The binder covered a largely helical face of a bacterial PIN domain-containing protein, where hydrophobic side chains lay between charged residues and loops with exposed backbone. It was a 68-residue minibinder whose first helix made most of the contacts, while its second reached a neighbouring loop and helix. Every structure and binding effect described here was predicted by computation, not measured.

Target sequence: MITFVDTNVLLDVFLPDPRWGEASKKLLDQAYAQGSLIINEIIYAELAPQFTGRSLLDDTLKVLGIRIVSLDLESAYGAGMKWKEYRKAGGTRNRVLADFLIAAHAKMHADRLLTRDRGFYKKYFSDIEIF

Starting binder: SREALIEQFVKLSKNLAEMILIRAYYKIKRSGGASLEIARGYLSEAEEQIISINASLPEDYKKKIAAL

Predicted starting complex, target first:
Amino acid sequence: MITFVDTNVLLDVFLPDPRWGEASKKLLDQAYAQGSLIINEIIYAELAPQFTGRSLLDDTLKVLGIRIVSLDLESAYGAGMKWKEYRKAGGTRNRVLADFLIAAHAKMHADRLLTRDRGFYKKYFSDIEIF
Amino acid sequence: SREALIEQFVKLSKNLAEMILIRAYYKIKRSGGASLEIARGYLSEAEEQIISINASLPEDYKKKIAAL
């Protein structure tokens, strides 16, 4: 099983977050029991400010066995079309294209998405398992 | 605060070591116990990964403390 991991779940462990850190670590441990973890360039970019240098970010991802899968044009097109649907259905402009790219990429390259933002992804991306 | 950063460093270091070891454990378990040599290989890899992060993570926190 391949799990795509959202930024906030990783930040909960890396900060670490005093409120969410233990819960997010448990979910990551369960994901290791069931298979492997992936992210993309969007998650990578959102993690980067937490680290003083790129080498520490790269080393941390490497030692955790977190694979980076590159964003592709099929995923990007699907994200754009979902974003159009969201705005047509009256969705607010406080949801950025990055949320849709994460979901579309996870749909194409993973079996599920691990996120704290479960309500949004379950409502708008019913064709991917939300973990 | 300096004490808060030290506490964060200790907790993050513990979290990373535990995740590395948990991942190694499930790699061994999924191998079906193919051999003791394979299991030793996964444990040696985990040890190298822990050593690697322990070489760089303290420097990151020294920089954060210096910026206070």
């Amino acid at each position: 099983m391949i799990t795509f991991v959202d930024t906030n779940v990783l930040l909960d462990v890396f900060l670490p977050d005093p409120r969410w850190g233990e819960a997010s670590k448990k979910l990551l441990d369960q994901a290791y029991a069931q298979g492997s973890l992936i992210i993309n360039e969007i998650i990578y970019a959102e993690l980067a400010p937490q680290f003083t240098g790129r080498s520490l970010l790269d080393d941390t991802l490497k030692v955790l066995g977190i694979r980076i899968v590159s964003l592709d044009l099929e995923s990007a097109y699907g994200a754009g079309m979902k974003w159009k649907e969201y705005r047509k259905a009256g969705g607010t402009r406080n949801r950025v294209l990055a949320d849709f790219l994460i979901a579309a990429h996870a749909k194409m390259h993973a079996d599920r998405l691990l996120t704290r933002d479960r309500g949004f992804y379950k409502k708008y991306f019913s064709d991917i398992e939300i973990f | 605060s300096r004490e808060a950063l030290i506490e964060q460093f200790v907790k993050l270091s513990k979290n990373l070591a535990e995740m590395i070891l948990i991942r190694a454990y499930y790699k061994i378990k999924r191998s079906g116990g193919a051999s003791l040599e394979i299991a030793r290989g996964y444990l040696s890899e985990a040890e190298e990964q822990i050593i690697s992060i322990n070489a760089s993570l303290p420097e990151d926190y020294k920089k954060k403390i210096a910026a206070l």

## Round 1: Leu57 to Met

Leu57, in the binder's second helix, only grazed target Leu56. The swap to Met was predicted to leave the binder far less able to bind. Met made the same marginal contact, so the interface did not explain the drop. The starting design remained the running best.

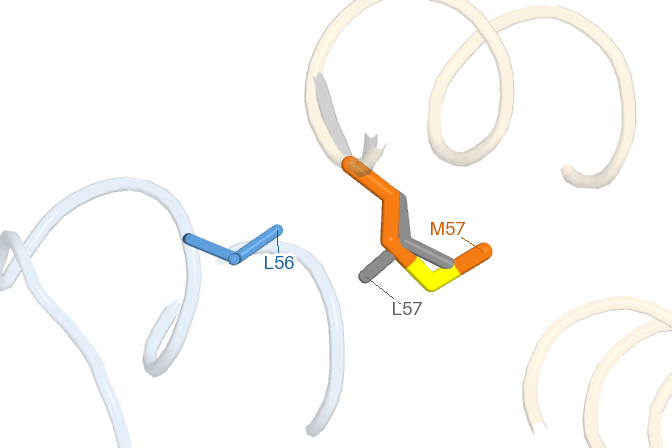
Binder Leu57 to Met beside target Leu56, with the old side chain gray, the new one orange and target residues blue. Here and below, any dashes link polar atoms that lie close in one sampled model; the text counts only contacts that most of the models share.

## Round 2: Arg23 to Val

Arg23, in the binder's first helix, lay against target Tyr32, Leu64 and Gly65. With Val there, the computed strength of binding shrank, and Arg stayed. Val still met target Tyr32 and Leu64 but missed Gly65, and binder Leu16 and Ile53 lost their contacts with target Leu64 and Thr60, respectively. The site may prefer a long, flexible side chain with a polar tip.

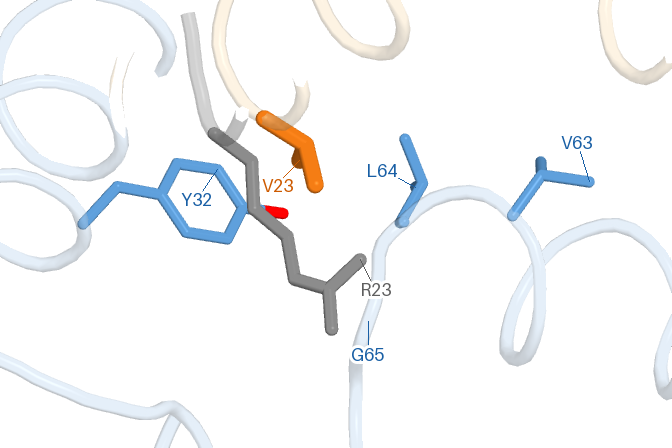
Binder Arg23 to Val, with target Tyr32, Val63, Leu64 and Gly65.

## Round 3: Asp60 to Lys

Binder Asp60 hydrogen-bonded to both the backbone and side chain of target Thr52 and touched target Leu56. Lys in its place likely made a far poorer binder than the running best and was dropped. All those contacts gave way to a hydrogen bond with the backbone of target Phe14. Presumably the Thr52 loop needed a short hydrogen-bond acceptor, which Lys could not supply.

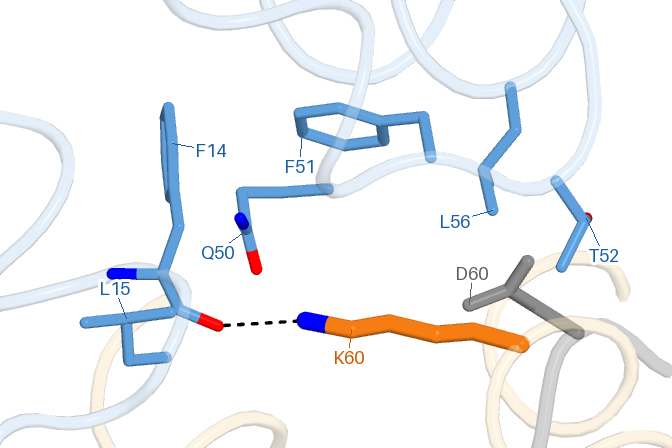
Binder Asp60 to Lys, with target Phe14, Thr52 and Leu56.

## Round 4: Ile22 to Val

Binder Ile22 rested on target Asp29 and Tyr32. Predicted binding for the Val variant was stronger than for the running best, and the swap was carried forward. Val kept both partners, while binder Asn15 lost touch with target Lys25. The smaller side chain may have fitted more easily, but no new contact accounted for the gain.

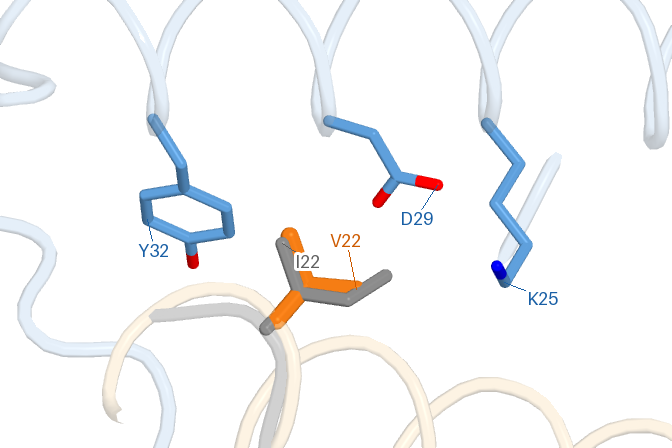
Binder Ile22 to Val, with target Lys25, Asp29 and Tyr32.

## Round 5: Ile53 to Leu and Ser56 to Glu

In the binder's second helix, Ile53 sat against target Thr60 and Val63, while Ser56 brushed target Leu56 and Asp59. The modelled effect of swapping them to Leu and Glu was a large reduction in binding, and neither was kept. The variant could not be placed reliably on the target. Altered packing by Leu or repulsion between Glu and target Asp59 was conceivable, but the two swaps could not be separated.

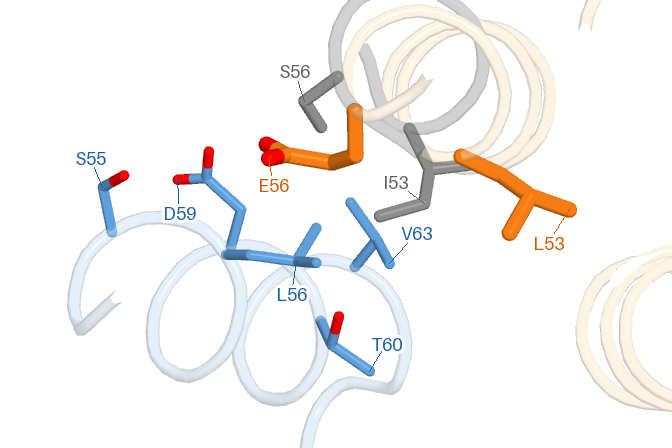
Binder Ile53 to Leu and Ser56 to Glu, laid onto the earlier design's pose, with target Leu56, Asp59, Thr60 and Val63.

## Round 6: Arg23 to Phe

In the running best, Arg23 now touched target Tyr32 and Gly65. Phe was computed to be a strongly affinity-reducing change, so Arg stayed. The ring met target Tyr32 and Leu64, but binder Met19 and Val22 came away from that tyrosine, and binder Leu16 from target Phe14. With both a small and a large hydrophobe faring worse, Arg's charge or flexibility probably mattered.

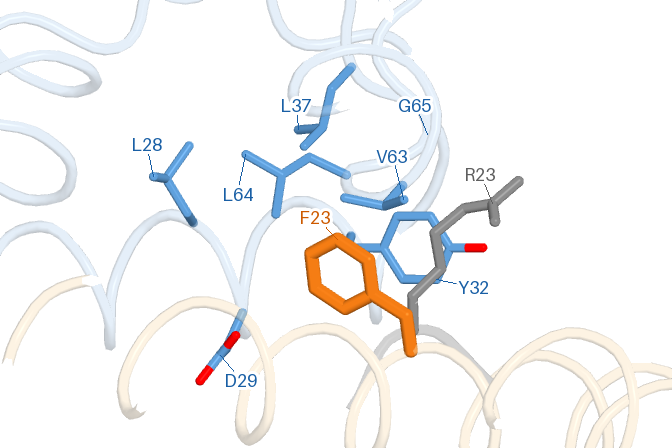
Binder Arg23 to Phe, with target Asp29, Tyr32, Leu64 and Gly65.

## Round 7: Leu12 to Met

Binder Leu12 leaned on target Phe14. The Met variant was expected to be about as able to bind, and Leu was retained. Met reached target Phe51 as well as Phe14, while binder Gln8 lost target Pro16. Either hydrophobic side chain seemed adequate for this aromatic patch.

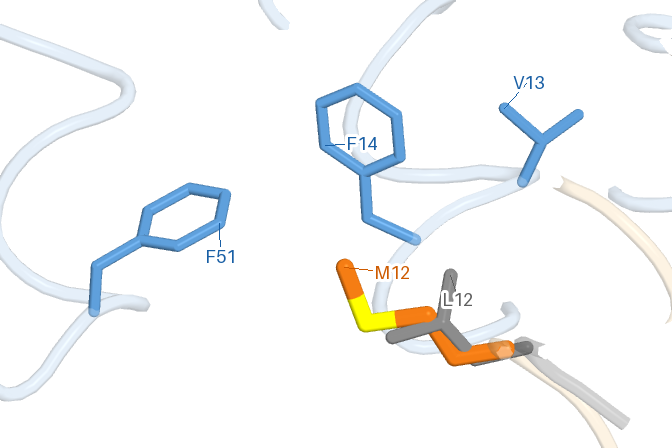
Binder Leu12 to Met, with target Val13, Phe14 and Phe51.

## Round 8: Asn15 to Tyr

Binder Asn15, in the first helix, hydrogen-bonded to the backbone of target Val13. With Tyr, the predicted strength of binding grew, giving a new running best. Tyr spread across target Val13, Pro16, Gly21, Glu22 and Lys25, and hydrogen-bonded to the backbone and side chain of that glutamate, although binder Ile53 lost target Val63. The ring probably filled space that Asn had left open, with its hydroxyl suited to the polar rim.

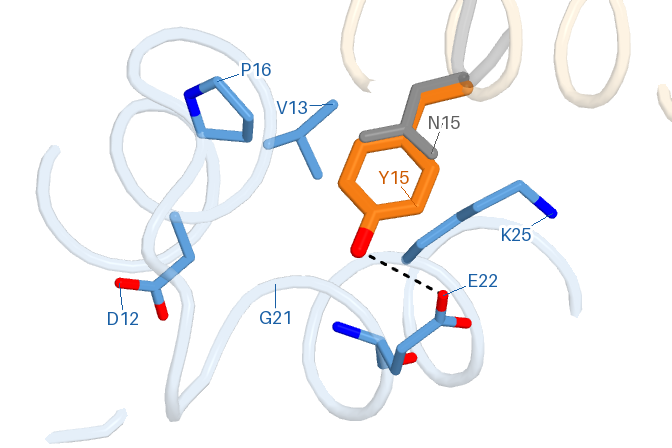
Binder Asn15 to Tyr, with target Val13, Pro16, Gly21, Glu22 and Lys25.

## Round 9: Lys64 to Ser

Near the binder's C terminus, Lys64 hydrogen-bonded to the backbone of target Gln50 and lay along target Thr52. Ser here was predicted to make a much poorer binder and was set aside. The hydrogen bond vanished and Thr52 was scarcely reached, though binder Ile53 picked up target Asp59. Ser was probably too short to hold this loop.

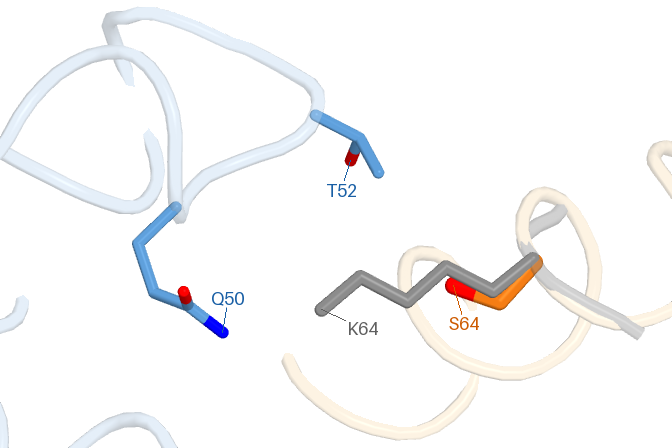
Binder Lys64 to Ser, with target Gln50 and Thr52.

## Round 10: Ser56 to Ala and Pro58 to Lys

Binder Ser56 skimmed target Leu56 and Asp59, and binder Pro58 had no lasting contact with the target. With Ala and Lys in their places, computed binding strength was higher than for the running best, and both were carried forward.

Ala only grazed target Leu56, and Lys stayed off the interface. Elsewhere, binder Arg23 gained a salt bridge to target Asp29 and a hydrogen bond to the backbone of target Leu64, and binder Leu12 reached target Val13. Binder Tyr15 lost its bond to the side chain of target Glu22, and binder Met19 and Val22 left target Tyr32. Both new residues favor helix more than the old ones, so a steadier second helix was plausible, but neither could be credited alone.

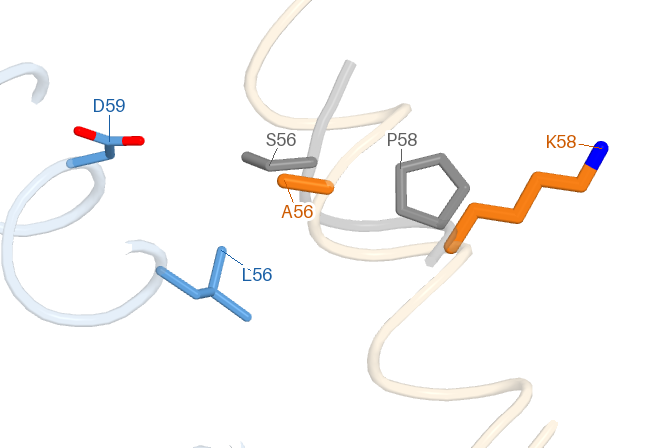
Binder Ser56 to Ala and Pro58 to Lys, with target Leu56 and Asp59.

## Round 11: Lys27 to Glu

Binder Lys27 made only glancing contact with target Tyr32. The predicted effect of Glu on binding was neutral, and Lys stayed. Glu found no steady partner. Binder Arg23 lost its newly gained polar bonds, while binder Tyr15, Leu16 and Met19 regained contacts. The position seemed too peripheral for its charge to matter much.

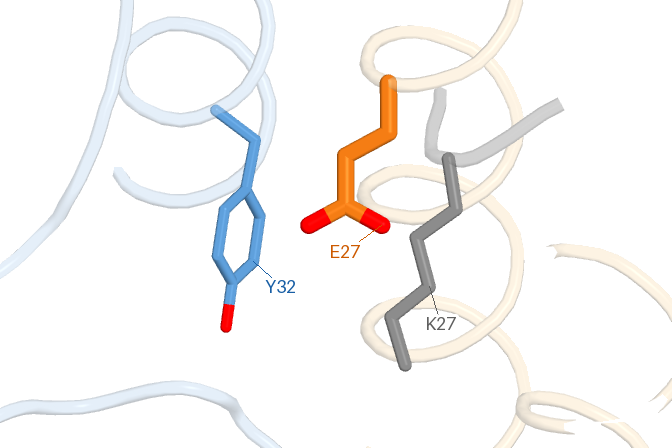
Binder Lys27 to Glu, with target Tyr32.

## Round 12: Lys63 to Thr

Binder Lys63 was just within reach of target Thr52. Thr was modelled as an affinity-neutral change and was not adopted. It settled more closely against that residue, but apparently added little where binder Asp60 and Lys64 already held the loop.

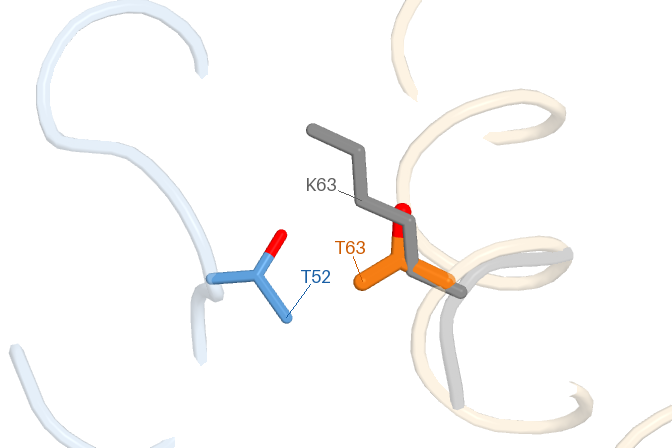
Binder Lys63 to Thr, with target Thr52.

## Round 13: Lys11 to Met

Binder Lys11 lay over target Pro16. Met was predicted to leave the binder about equally able to bind, so the running best stood. Met covered the same proline, and binder Ile53 gained target Leu56. The proline contact probably needed only an aliphatic stretch, which both side chains offered.

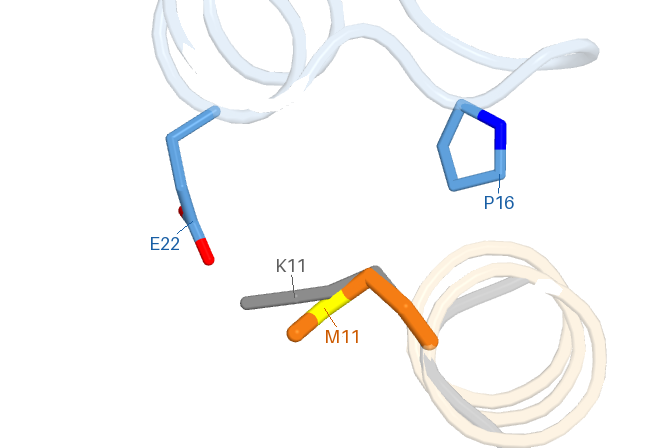
Binder Lys11 to Met, with target Pro16 and Glu22.

## Round 14: Tyr26 to Glu

Binder Tyr26 rested against target Tyr32 and Ala33. With Glu, the computed strength of binding persisted, and Tyr was left in place. Glu touched the same residues, suggesting that this edge of the interface did not require an aromatic ring.

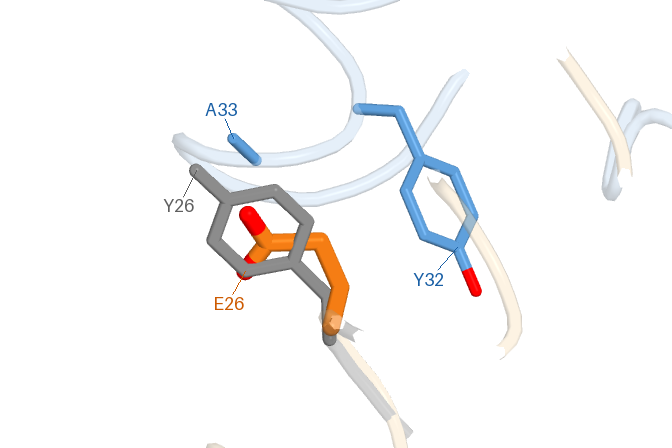
Binder Tyr26 to Glu, with target Tyr32 and Ala33.

## Round 15: Leu12 to Gly

Binder Leu12 by now contacted target Val13 and Phe14. Gly was expected to make a poorer binder than the running best and was discarded. It lost both partners and merely brushed target Pro16. Binder Leu16 and Met19 picked up those partners, but binder Arg23 lost its polar bonds. Since Met had been tolerated, the position probably needed hydrophobic bulk, and Gly may also have loosened the helix.

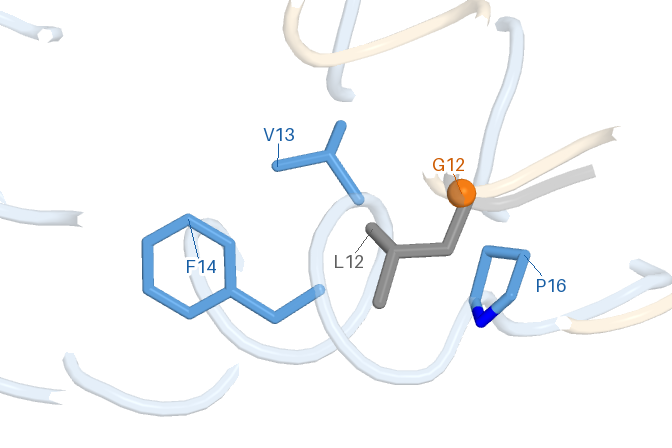
Binder Leu12 to Gly, with target Val13, Phe14 and Pro16.

## Round 16: Arg30 to Tyr

Binder Arg30, at the end of the first helix, hydrogen-bonded to the backbone of target Tyr32, Ala33 and Gly35. Modelled binding for the Tyr variant was level with the running best, which kept Arg. Tyr retained only the bond to target Ala33 and nestled against it. Gains elsewhere, including a salt bridge from binder Lys11 to target Glu22, may have offset the bonds lost here and at binder Arg23.

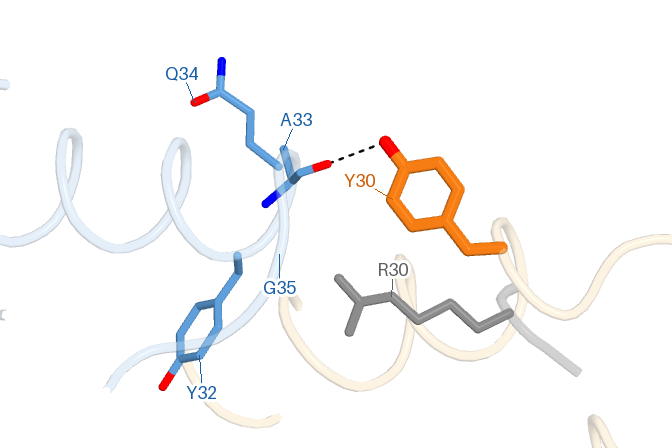
Binder Arg30 to Tyr, with target Tyr32, Ala33, Gln34 and Gly35.

## Round 17: Ala56 to Gln

Binder Ala56 lightly touched target Leu56. The computed effect of Gln on binding was neutral, and Ala remained. Gln made fuller contact with that leucine and hydrogen-bonded to target Asp59. Ordering and desolvating a flexible side chain may have cost about as much as those contacts returned.

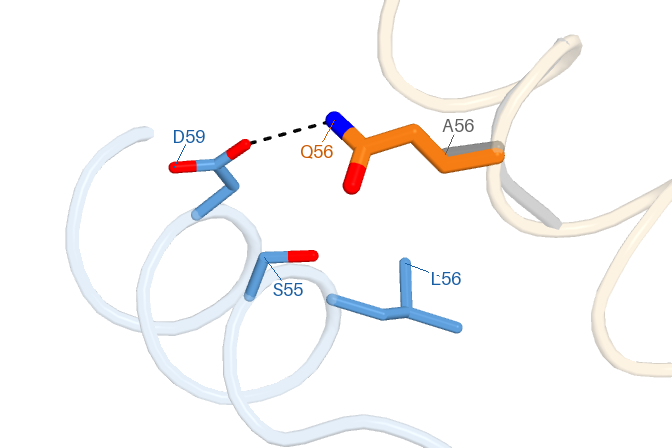
Binder Ala56 to Gln, with target Ser55, Leu56 and Asp59.

## The final design and what the target favored

The overall best came from round 10 and carried Asn15 to Tyr, Ile22 to Val, Ser56 to Ala and Pro58 to Lys. It was predicted to bind far better than the starting design, with a confidently modelled interface.

Final binder: SREALIEQFVKLSKYLAEMILVRAYYKIKRSGGASLEIARGYLSEAEEQIISINAALKEDYKKKIAAL

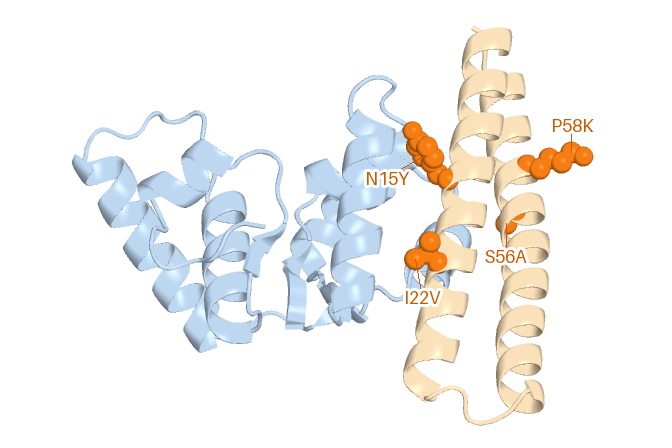
The whole final complex, with the target pale blue, the binder pale orange and side chains that differ from the start as orange spheres.

On the binder's first helix, the predictions favored a sizeable hydrophobe at position 12 against target Phe14, Tyr at 15 between target Pro16 and Glu22, and Val over Ile at 22. They favored Arg at 23, within reach of target Asp29, Tyr32 and Leu64. Binder Leu16, Met19 and Ile20 covered the hydrophobic centre but were never varied.

On the second helix, the predictions favored a short acceptor, Asp60, and a long donor, Lys64, holding the target's Gln50 to Thr52 stretch. They also preferred Leu at 57 and the pairing of Ala56 with Lys58. Binder positions 11, 26, 27, 30 and 63 tolerated the swaps tried, and extra contacts there brought no predicted gain. The changes to avoid were Gly at 12, Val or Phe at 23, Met at 57, Lys at 60, Ser at 64, and Leu at 53 together with Glu at 56.